Editing a nanobody against an anti-sigma factor antagonist

The target is an anti-sigma factor antagonist, or possibly one domain of it: MSVDRADPDTAVIRVSGDLAYTTASPLHAEIDRALQARPGLLVLDFAGLQFIDSTGLSVIVHAWREGQKSGIVLRLRAVPRFLETILDMTGVTGLLARPVGPGAPVTSEPDGQPTVTA

The starting nanobody, numbered sequentially along its chain, is: EVQLVESGGGLVQPGGSLRLSCAASGFTSDNAIDYWVRQAPGKGLEWVATILKEYDFEYYVDSVKGRFTISRDNAKKSLYLQMNSLRAEDTAVYYCARLGSTRDSDSKQQTLKVYRGQGTLVTVSS

The predicted pose of the binder on its target:
């Protein structure tokens, strides 16, 4: 995996090989580091991706959740067909399509969470 | 032998509740991508909900958000869908599903497998 910093507002992380239980922690750490720089856009590039499991999918969702907290847009690039199928079947495609905090200044949670009525 | 078996469907009035269960057996690898889909009469499959164990995170199609809750009991190898405030538009056959990928060690080729039960019918009608 590698990180590309050609544009200071965009962080690109290139993912290759397997994104699974034994390999997901390095990507998780790279995502957290990239987000600390507070880019406007984080791109995960999957051109080299060969395999993914639930651990790997969870890391993608993690990137989305942390981006939402920080006003950082997550985009996926070069998504192979098998991953596209997985994202569609599991509903991640719809999750990733949500706009990132259009009114959120920094770290706010989205409005209208019905499950936080404690 | 790999099986997913749904139960808990039935006829219920609008505003009512049902809890669907899905028992998983015969799996030899850890496939943790579990979700529910549904098919309304004459329609295609619609994704309903997914649960991601490692982050204790679940997400839903917008039309059921706030009414449905997906959960999983790993000890019982069971997936659940609690459906509250049911509406006529929720009428469908509900399928539990598990998405797994296997890698052929000889060719290193990935094989995408969708495991889906036979479904359980939910009818919401006055």
């Amino acid at each position: 995996m590698s990180v590309d910093r050609a544009d200071p507002d965009t962080a690109v992380i290139r993912v290759s090989g397997d994104l699974a239980y034994t390999t997901a922690s390095p990507l998780h750490a790279e995502i957290d580091r990239a987000l600390q720089a507070r880019p406007g856009l984080l791109v995960l590039d999957f051109a080299g991706l060969q395999f993914i499991d639930s651990t790997g999918l969870s890391v993608i969702v993690h990137a989305w959740r942390e981006g939402q907290k920080s006003g950082i847009v997550l985009r996926l690039r070069a998504v192979p067909r098998f991953l596209e199928t997985i994202l569609d079947m599991t509903g991640v495609t719809g999750l990733l399509a949500r706009p990132v905090g259009p009114g959120a200044p920094v770290t706010s949670e989205p409005d209208g969470q019905p499950t936080v009525t404690a | 032998e790999v099986q997913l078996v749904e139960s808990g469907g039935g006829l219920v009035q609008p505003g009512g509740s049902l809890r669907l269960s899905c028992a998983a057996s015969g799996f030899t690898s850890d496939n943790a991508i579990d979700y529910w889909v549904r098919q309304a009469p004459g329609k295609g499959l619609e994704w309903v909900a997914t649960i991601l164990k490692e982050y204790d995170f679940e997400y839903y199609v917008d039309s059921v958000k706030g009414r449905f809750t997906i959960s999983r009991d790993n000890a019982k190898k069971s997936l659940y869908l609690q459906m509250n405030s049911l509406r006529a538009e929720d009428t469908a056959v509900y399928y539990c599903a598990r998405l797994g990928s296997t890698r052929d060690s000889d060719s290193k080729q990935q094989t995408l497998k969708v495991y889906r039960g036979q479904g359980t019918l939910v009818t919401v009608s006055s």

All structures and outcomes here are computed predictions, and none has been checked by experiment.

Round 1 makes R103L+Q110M in the binder's CDR3 loop, and predicted binding is essentially unchanged. Neither arginine nor leucine at 103 holds a lasting contact, and both glutamine and methionine at 110 only graze the target's Phe51. In this pose there seems to be little to lose at either position. The starting design remains the parent, the best design so far and the one that receives the next edits.

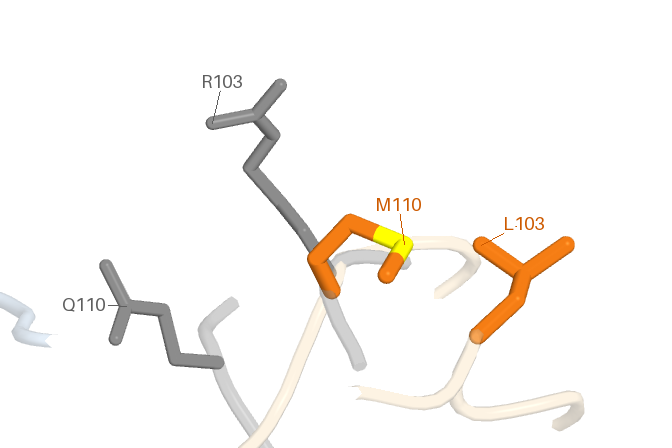
R103L+Q110M, with the old binder laid onto the new pose and no target residue near enough to draw; close-ups show old side chains gray, new ones orange and target residues blue. Only one of the repeated predictions is pictured each time, with dashes for its possible hydrogen bonds; a bond that most other predictions lack is treated as absent in the text.

Round 2 combines L52K+S101R, in CDR2 and CDR3, and is expected to reduce affinity greatly. In the parent, Leu52 rests against the target's Val61, while Ser101 skims its Phe51. The variant cannot be placed reliably on the target, so its contacts are unknown. Putting a charge where a hydrocarbon side chain meets valine is a plausible cost, but the two edits cannot be separated. Both are dropped.

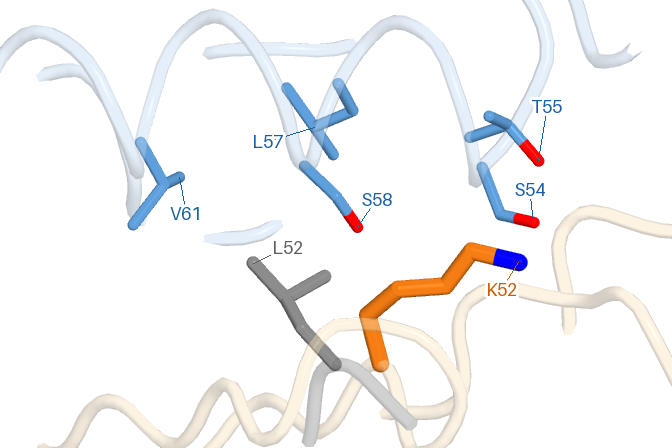
L52K, with the variant laid onto the parent's pose, beside target Ser54, Thr55, Leu57, Ser58 and Val61.

With K53P+T102G, in CDR2 and CDR3, round 3 ranks higher and becomes the parent. Binder position 53 has no consistent contact before or after, and Gly102 gains only a faint touch of the target's Phe51 and Asp53. The clearer changes are nearby, where the binder's Leu52 now reaches target Ser58 and its Leu99 reaches target Ser54. Proline restricts a backbone and glycine loosens it, so the benefit may come through loop shape.

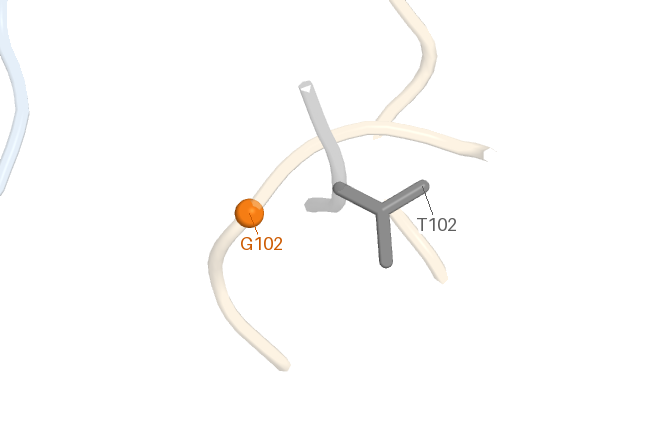
T102G, with the old binder laid onto the new pose and no target residue close enough to draw.

Round 4 applies G102T, and predicted binding stays about the same. The restored threonine brushes target Phe51. The binder settles differently, bringing its Asn31 to the target's Asp53 and Ser54 while its Leu99 and Leu112 lose contacts there. Since this variant is simply the starting design with Pro53, the proline appears to account for the previous gain. The parent keeps Gly102.

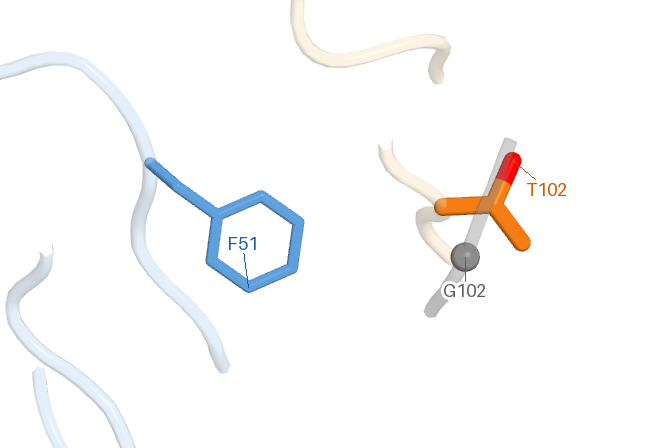
G102T near target Phe51, with the old binder laid onto the new pose.

Round 5 tries E54D+R103F, which is predicted to be harmful. In this parent, Arg103 forms a salt bridge with the target's Asp18, and phenylalanine finds no replacement partner. In CDR2, Glu54 has no persistent contact, and Asp54 only skims target Thr55 and Ser58. The contacts that the binder's Leu52 and Leu99 gained in round 3 also vanish. The lost charge pair is the likelier cause, though this round does not isolate it. Neither edit is kept.

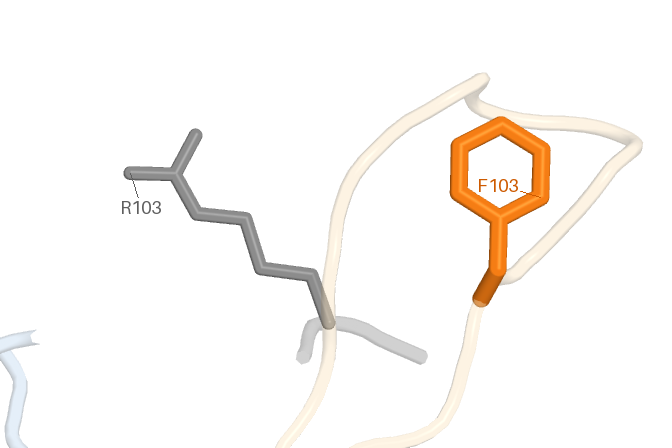
R103F, with the old binder laid onto the new pose and no target residue within drawing range.

In round 6, the CDR1 edit Y35V is predicted to be harmless. Tyrosine lies against the target's Met89 and Thr90, whereas the smaller valine reaches only Thr90. The binder repositions and, among other changes, its Leu99 picks up Met89, which may compensate. The aromatic ring seems dispensable, but with no gain the parent retains it.

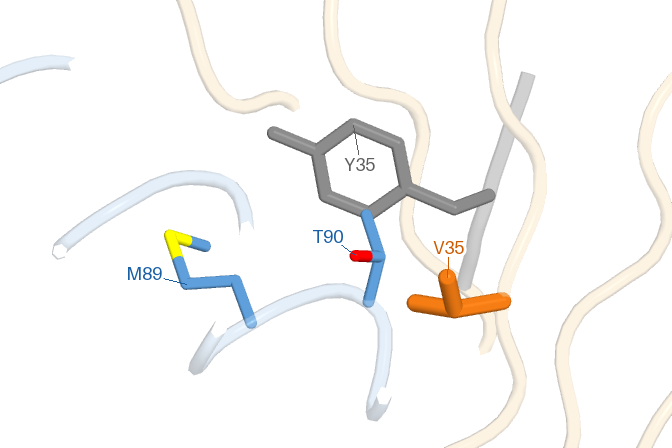
Y35V beside target Met89 and Thr90.

Round 7 makes F57L in CDR2, an edit expected to enhance affinity. Phenylalanine contacts the target's Val61, Trp64 and Arg65. Leucine gives up Trp64, keeps the others and adds Ser58 and His62 along the same helix. As the binder shifts, its Asn31 meets target Asp53 and forms a hydrogen bond between backbones with Ser54, and its Ile33 reaches target Thr90, although its Leu99 and Leu112 shed contacts. The smaller hydrophobic side chain may let CDR2 sit better along the helix. This design is the new parent.

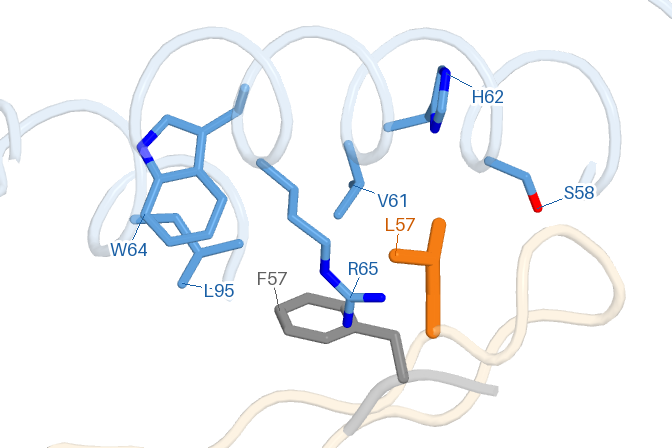
F57L among target Ser58, Val61, His62, Trp64, Arg65 and Leu95.

Round 8 tests L52I, and predicted binding is reduced. The binder's Leu52 nestles among the target's Leu57, Ser58 and Val61, but isoleucine misses target Leu57. The backbone bond from binder Asn31 goes too, as do contacts from Pro53 and Glu54 in CDR2. Isoleucine matches leucine in size but branches closer to the backbone, so this site appears to select for shape as well as hydrophobicity. Leu52 stays.

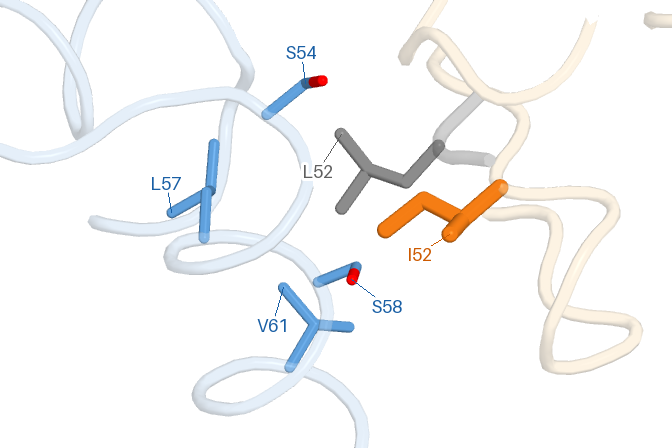
L52I facing target Ser54, Leu57, Ser58 and Val61.

The pair in round 9, N31H+Y59R, ranks far lower. In CDR1, His31 preserves the asparagine's contacts and adds target Tyr21. In CDR2, Tyr59 lies among the target's Val61, Thr90, Gly91, Val92 and Leu95 and hydrogen bonds to the Thr90 backbone. Arginine retains only Leu95 and brings its positive charge near the target's Arg65. Lost packing and repulsion make position 59 the main suspect, although neither edit is tested alone. The parent stands.

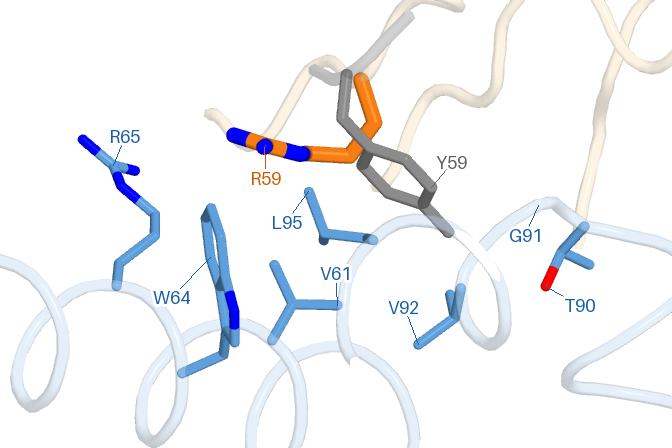
Y59R among target Val61, Trp64, Arg65, Thr90, Gly91, Val92 and Leu95.

Round 10 introduces N31Y+L52N and is predicted to be very harmful. Tyr31 merely grazes target Ser54, without the backbone hydrogen bonds that Asn31 makes there. Asn52 hydrogen bonds to target Ser58 but abandons the leucine's packing with target Leu57 and Val61, and the binder moves. A new polar bond apparently cannot repay these combined losses, and both edits are discarded.

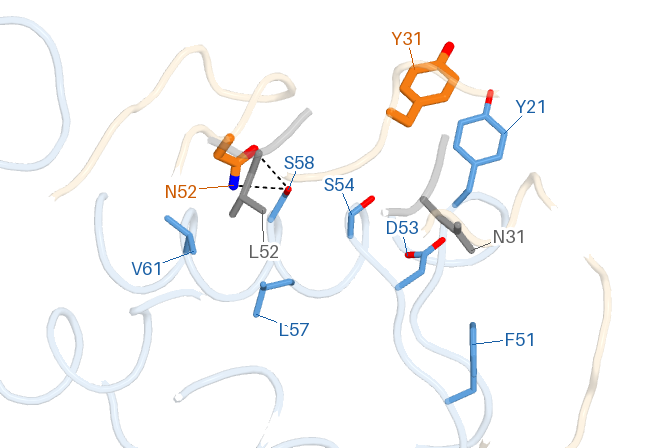
N31Y+L52N with target Tyr21, Phe51, Asp53, Ser54, Leu57, Ser58 and Val61.

In round 11, L112V in CDR3 leaves predicted binding about level. Leucine touches the target's Phe82, Thr85 and Ile86. Valine loses Thr85 but keeps the hydrophobic partners, which may be the ones that matter, and the binder's Leu99 gains target Met89. The parent keeps Leu112.

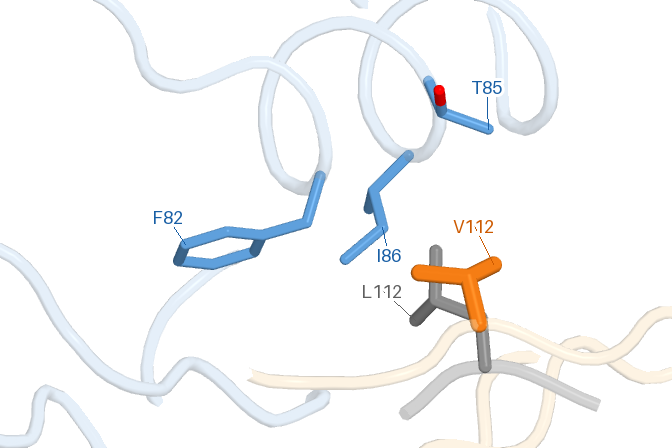
L112V against target Phe82, Thr85 and Ile86.

Round 12 makes R103M alone, and predicted binding is sharply reduced. Arg103 now both pairs with the target's Asp18 and leans on its Phe51. Methionine, long but uncharged, does neither, and the binder moves, losing contacts from its Asn31, Leu52 and Leu57. Compare round 1, where arginine has no stable partner and is replaced without evident cost. Its value seems to depend on a pose that brings it to Asp18. Arg103 is retained.

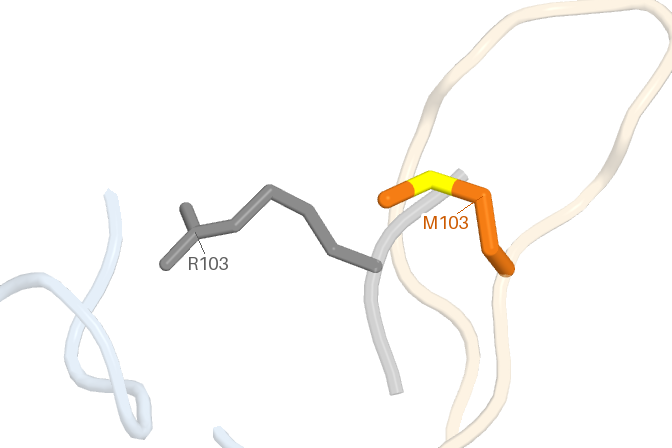
R103M, with the old binder laid onto the new pose and no target residue near enough to show.

Round 13 takes E54D by itself, and it is predicted to be harmless. Either acidic side chain sits against target Ser58, so the extra carbon of glutamate seems unimportant. Although the parent has changed since round 5, this supports attributing that loss to R103F. Glu54 stays.

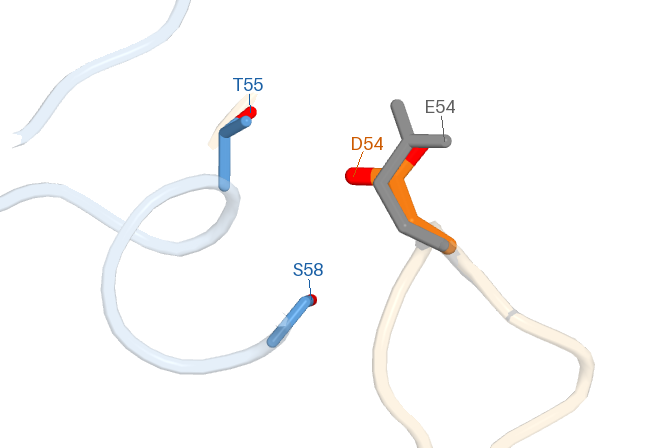
E54D next to target Thr55 and Ser58.

Round 14 brings G100T+S101F in CDR3, and predicted binding is improved. Position 100 makes no regular contact as glycine or threonine. Ser101 hydrogen bonds to the backbone of target Ile52, and phenylalanine trades that bond for packing against the target's Asp53, Ser54 and Ile86. Meanwhile, binder Asn31 switches from its backbone to its side chain for bonding with Ser54. The ring's broader surface is a reasonable explanation, though Thr100 could help by stiffening the loop. Both edits pass into the new parent.

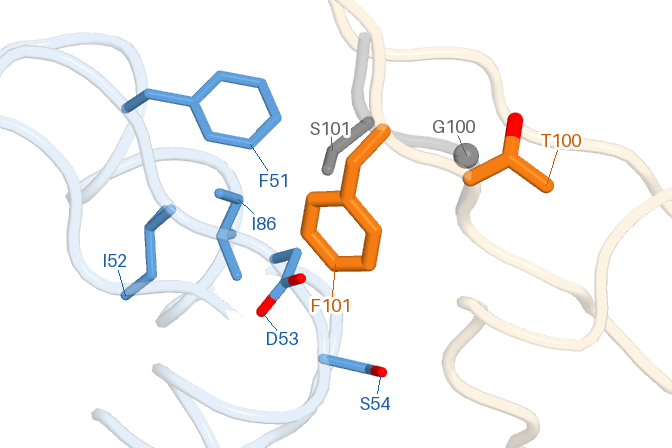
G100T+S101F with target Phe51, Ile52, Asp53, Ser54 and Ile86.

After Q110I in round 15, predicted binding is practically unchanged. Both side chains at this CDR3 position contact the target's Phe51, Ile52 and Phe82. Isoleucine cannot make glutamine's hydrogen bond to the Ile52 backbone, but the binder's Phe101 gains contact with that residue, perhaps offsetting the loss. Gln110 remains in the parent.

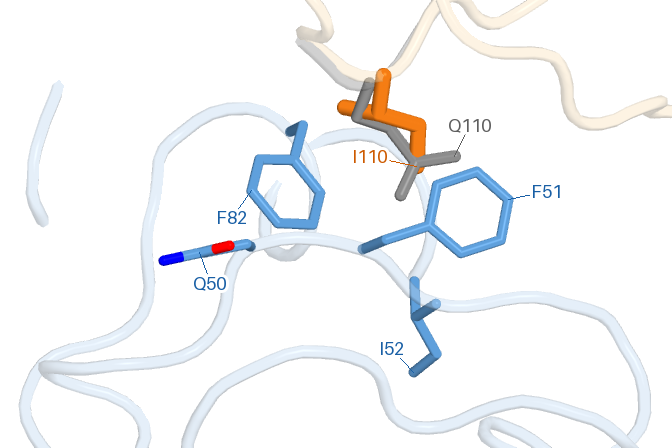
Q110I near target Gln50, Phe51, Ile52 and Phe82.

Round 16 pairs T50Y+L112H, in CDR2 and CDR3, and is expected to reduce affinity severely. Thr50 touches target Thr90 and hydrogen bonds to its backbone, whereas tyrosine makes only glancing contacts in that area. The binder's framework Trp47 also loses its bond and packing with Thr90, and its Ile33 loses touch with the same residue. His112 exchanges the leucine's partners, target Thr85 and Ile86, for Met89. The bulky tyrosine may disrupt the close fit around Thr90, but histidine could share the blame. Neither is carried forward.

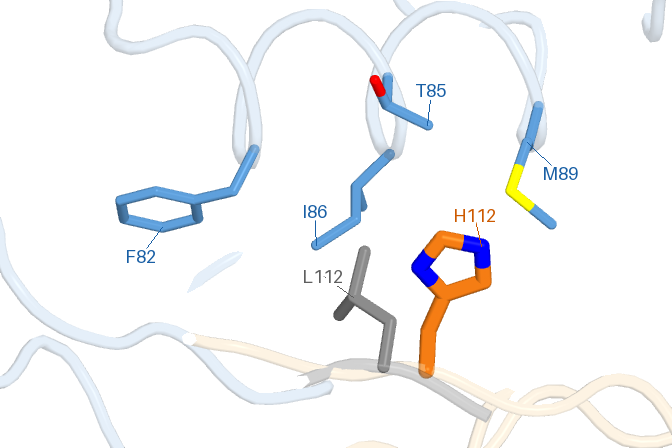
L112H with target Phe82, Thr85, Ile86 and Met89.

With L52K+L99I, round 17 ranks lower. Lys52 leaves the leucine's site among target Leu57, Ser58 and Val61 and only brushes Ser54. In CDR3, Ile99 lightly touches the target's Ile86, Met89 and Thr90, where Leu99 has a firm contact with Ile86. The binder's Tyr55 also trades its hydrogen bond with target His28 for one with Thr55. The result fits a preference for leucine at 52, though the share due to L99I is unknown. Both edits are dropped.

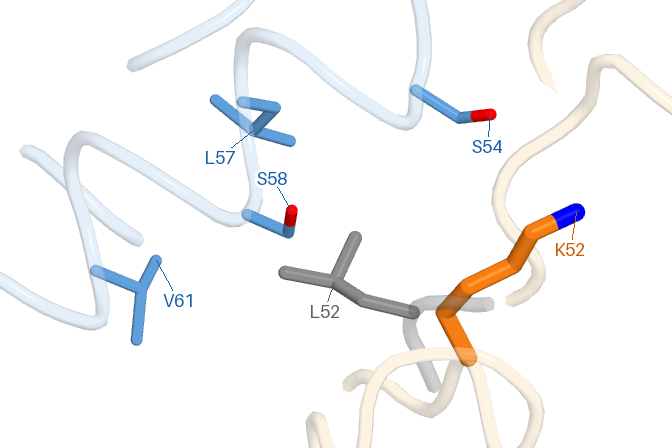
L52K beside target Ser54, Leu57, Ser58 and Val61.

The best design overall comes from round 14, carries K53P+F57L+G100T+S101F+T102G and ranks far higher than the start, with a confidently predicted interface. Its sequence is: EVQLVESGGGLVQPGGSLRLSCAASGFTSDNAIDYWVRQAPGKGLEWVATILPEYDLEYYVDSVKGRFTISRDNAKKSLYLQMNSLRAEDTAVYYCARLTFGRDSDSKQQTLKVYRGQGTLVTVSS

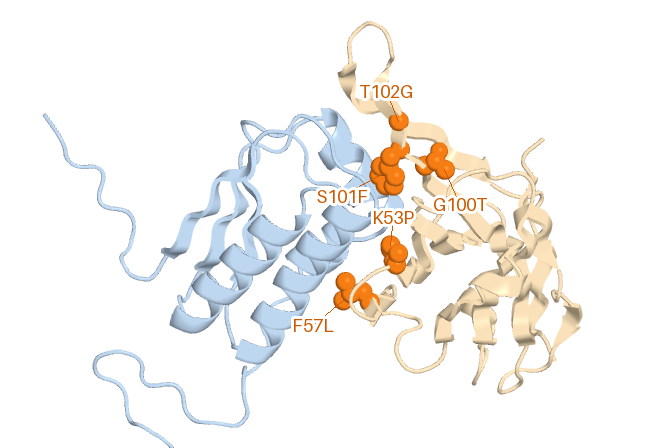
The whole final complex, with the target pale blue, the binder pale orange and the side chains that differ from the start as orange spheres.

Against this target, the predictions favor a CDR2 that fits closely along the helix bearing Ser58 and Val61. Binder position 52 is best served by leucine, since isoleucine and every variant with a polar or charged residue there rank lower. Leucine is preferred over phenylalanine at binder position 57, and proline appears useful at 53. Around the target's Thr90, the favored arrangement has the binder's Trp47, Thr50 and Tyr59 combining packing with hydrogen bonds to the target backbone. A bulky residue at 50 and a positive charge at 59 look best avoided, though both warnings come from paired edits.

In CDR3, the predictions favor Thr100 and Phe101 together, and keeping the positive charge of Arg103 once it reaches target Asp18. The binder has more latitude elsewhere, tolerating valine at 35 or 112, aspartate at 54, threonine at 102 and isoleucine at 110, each without a predicted gain.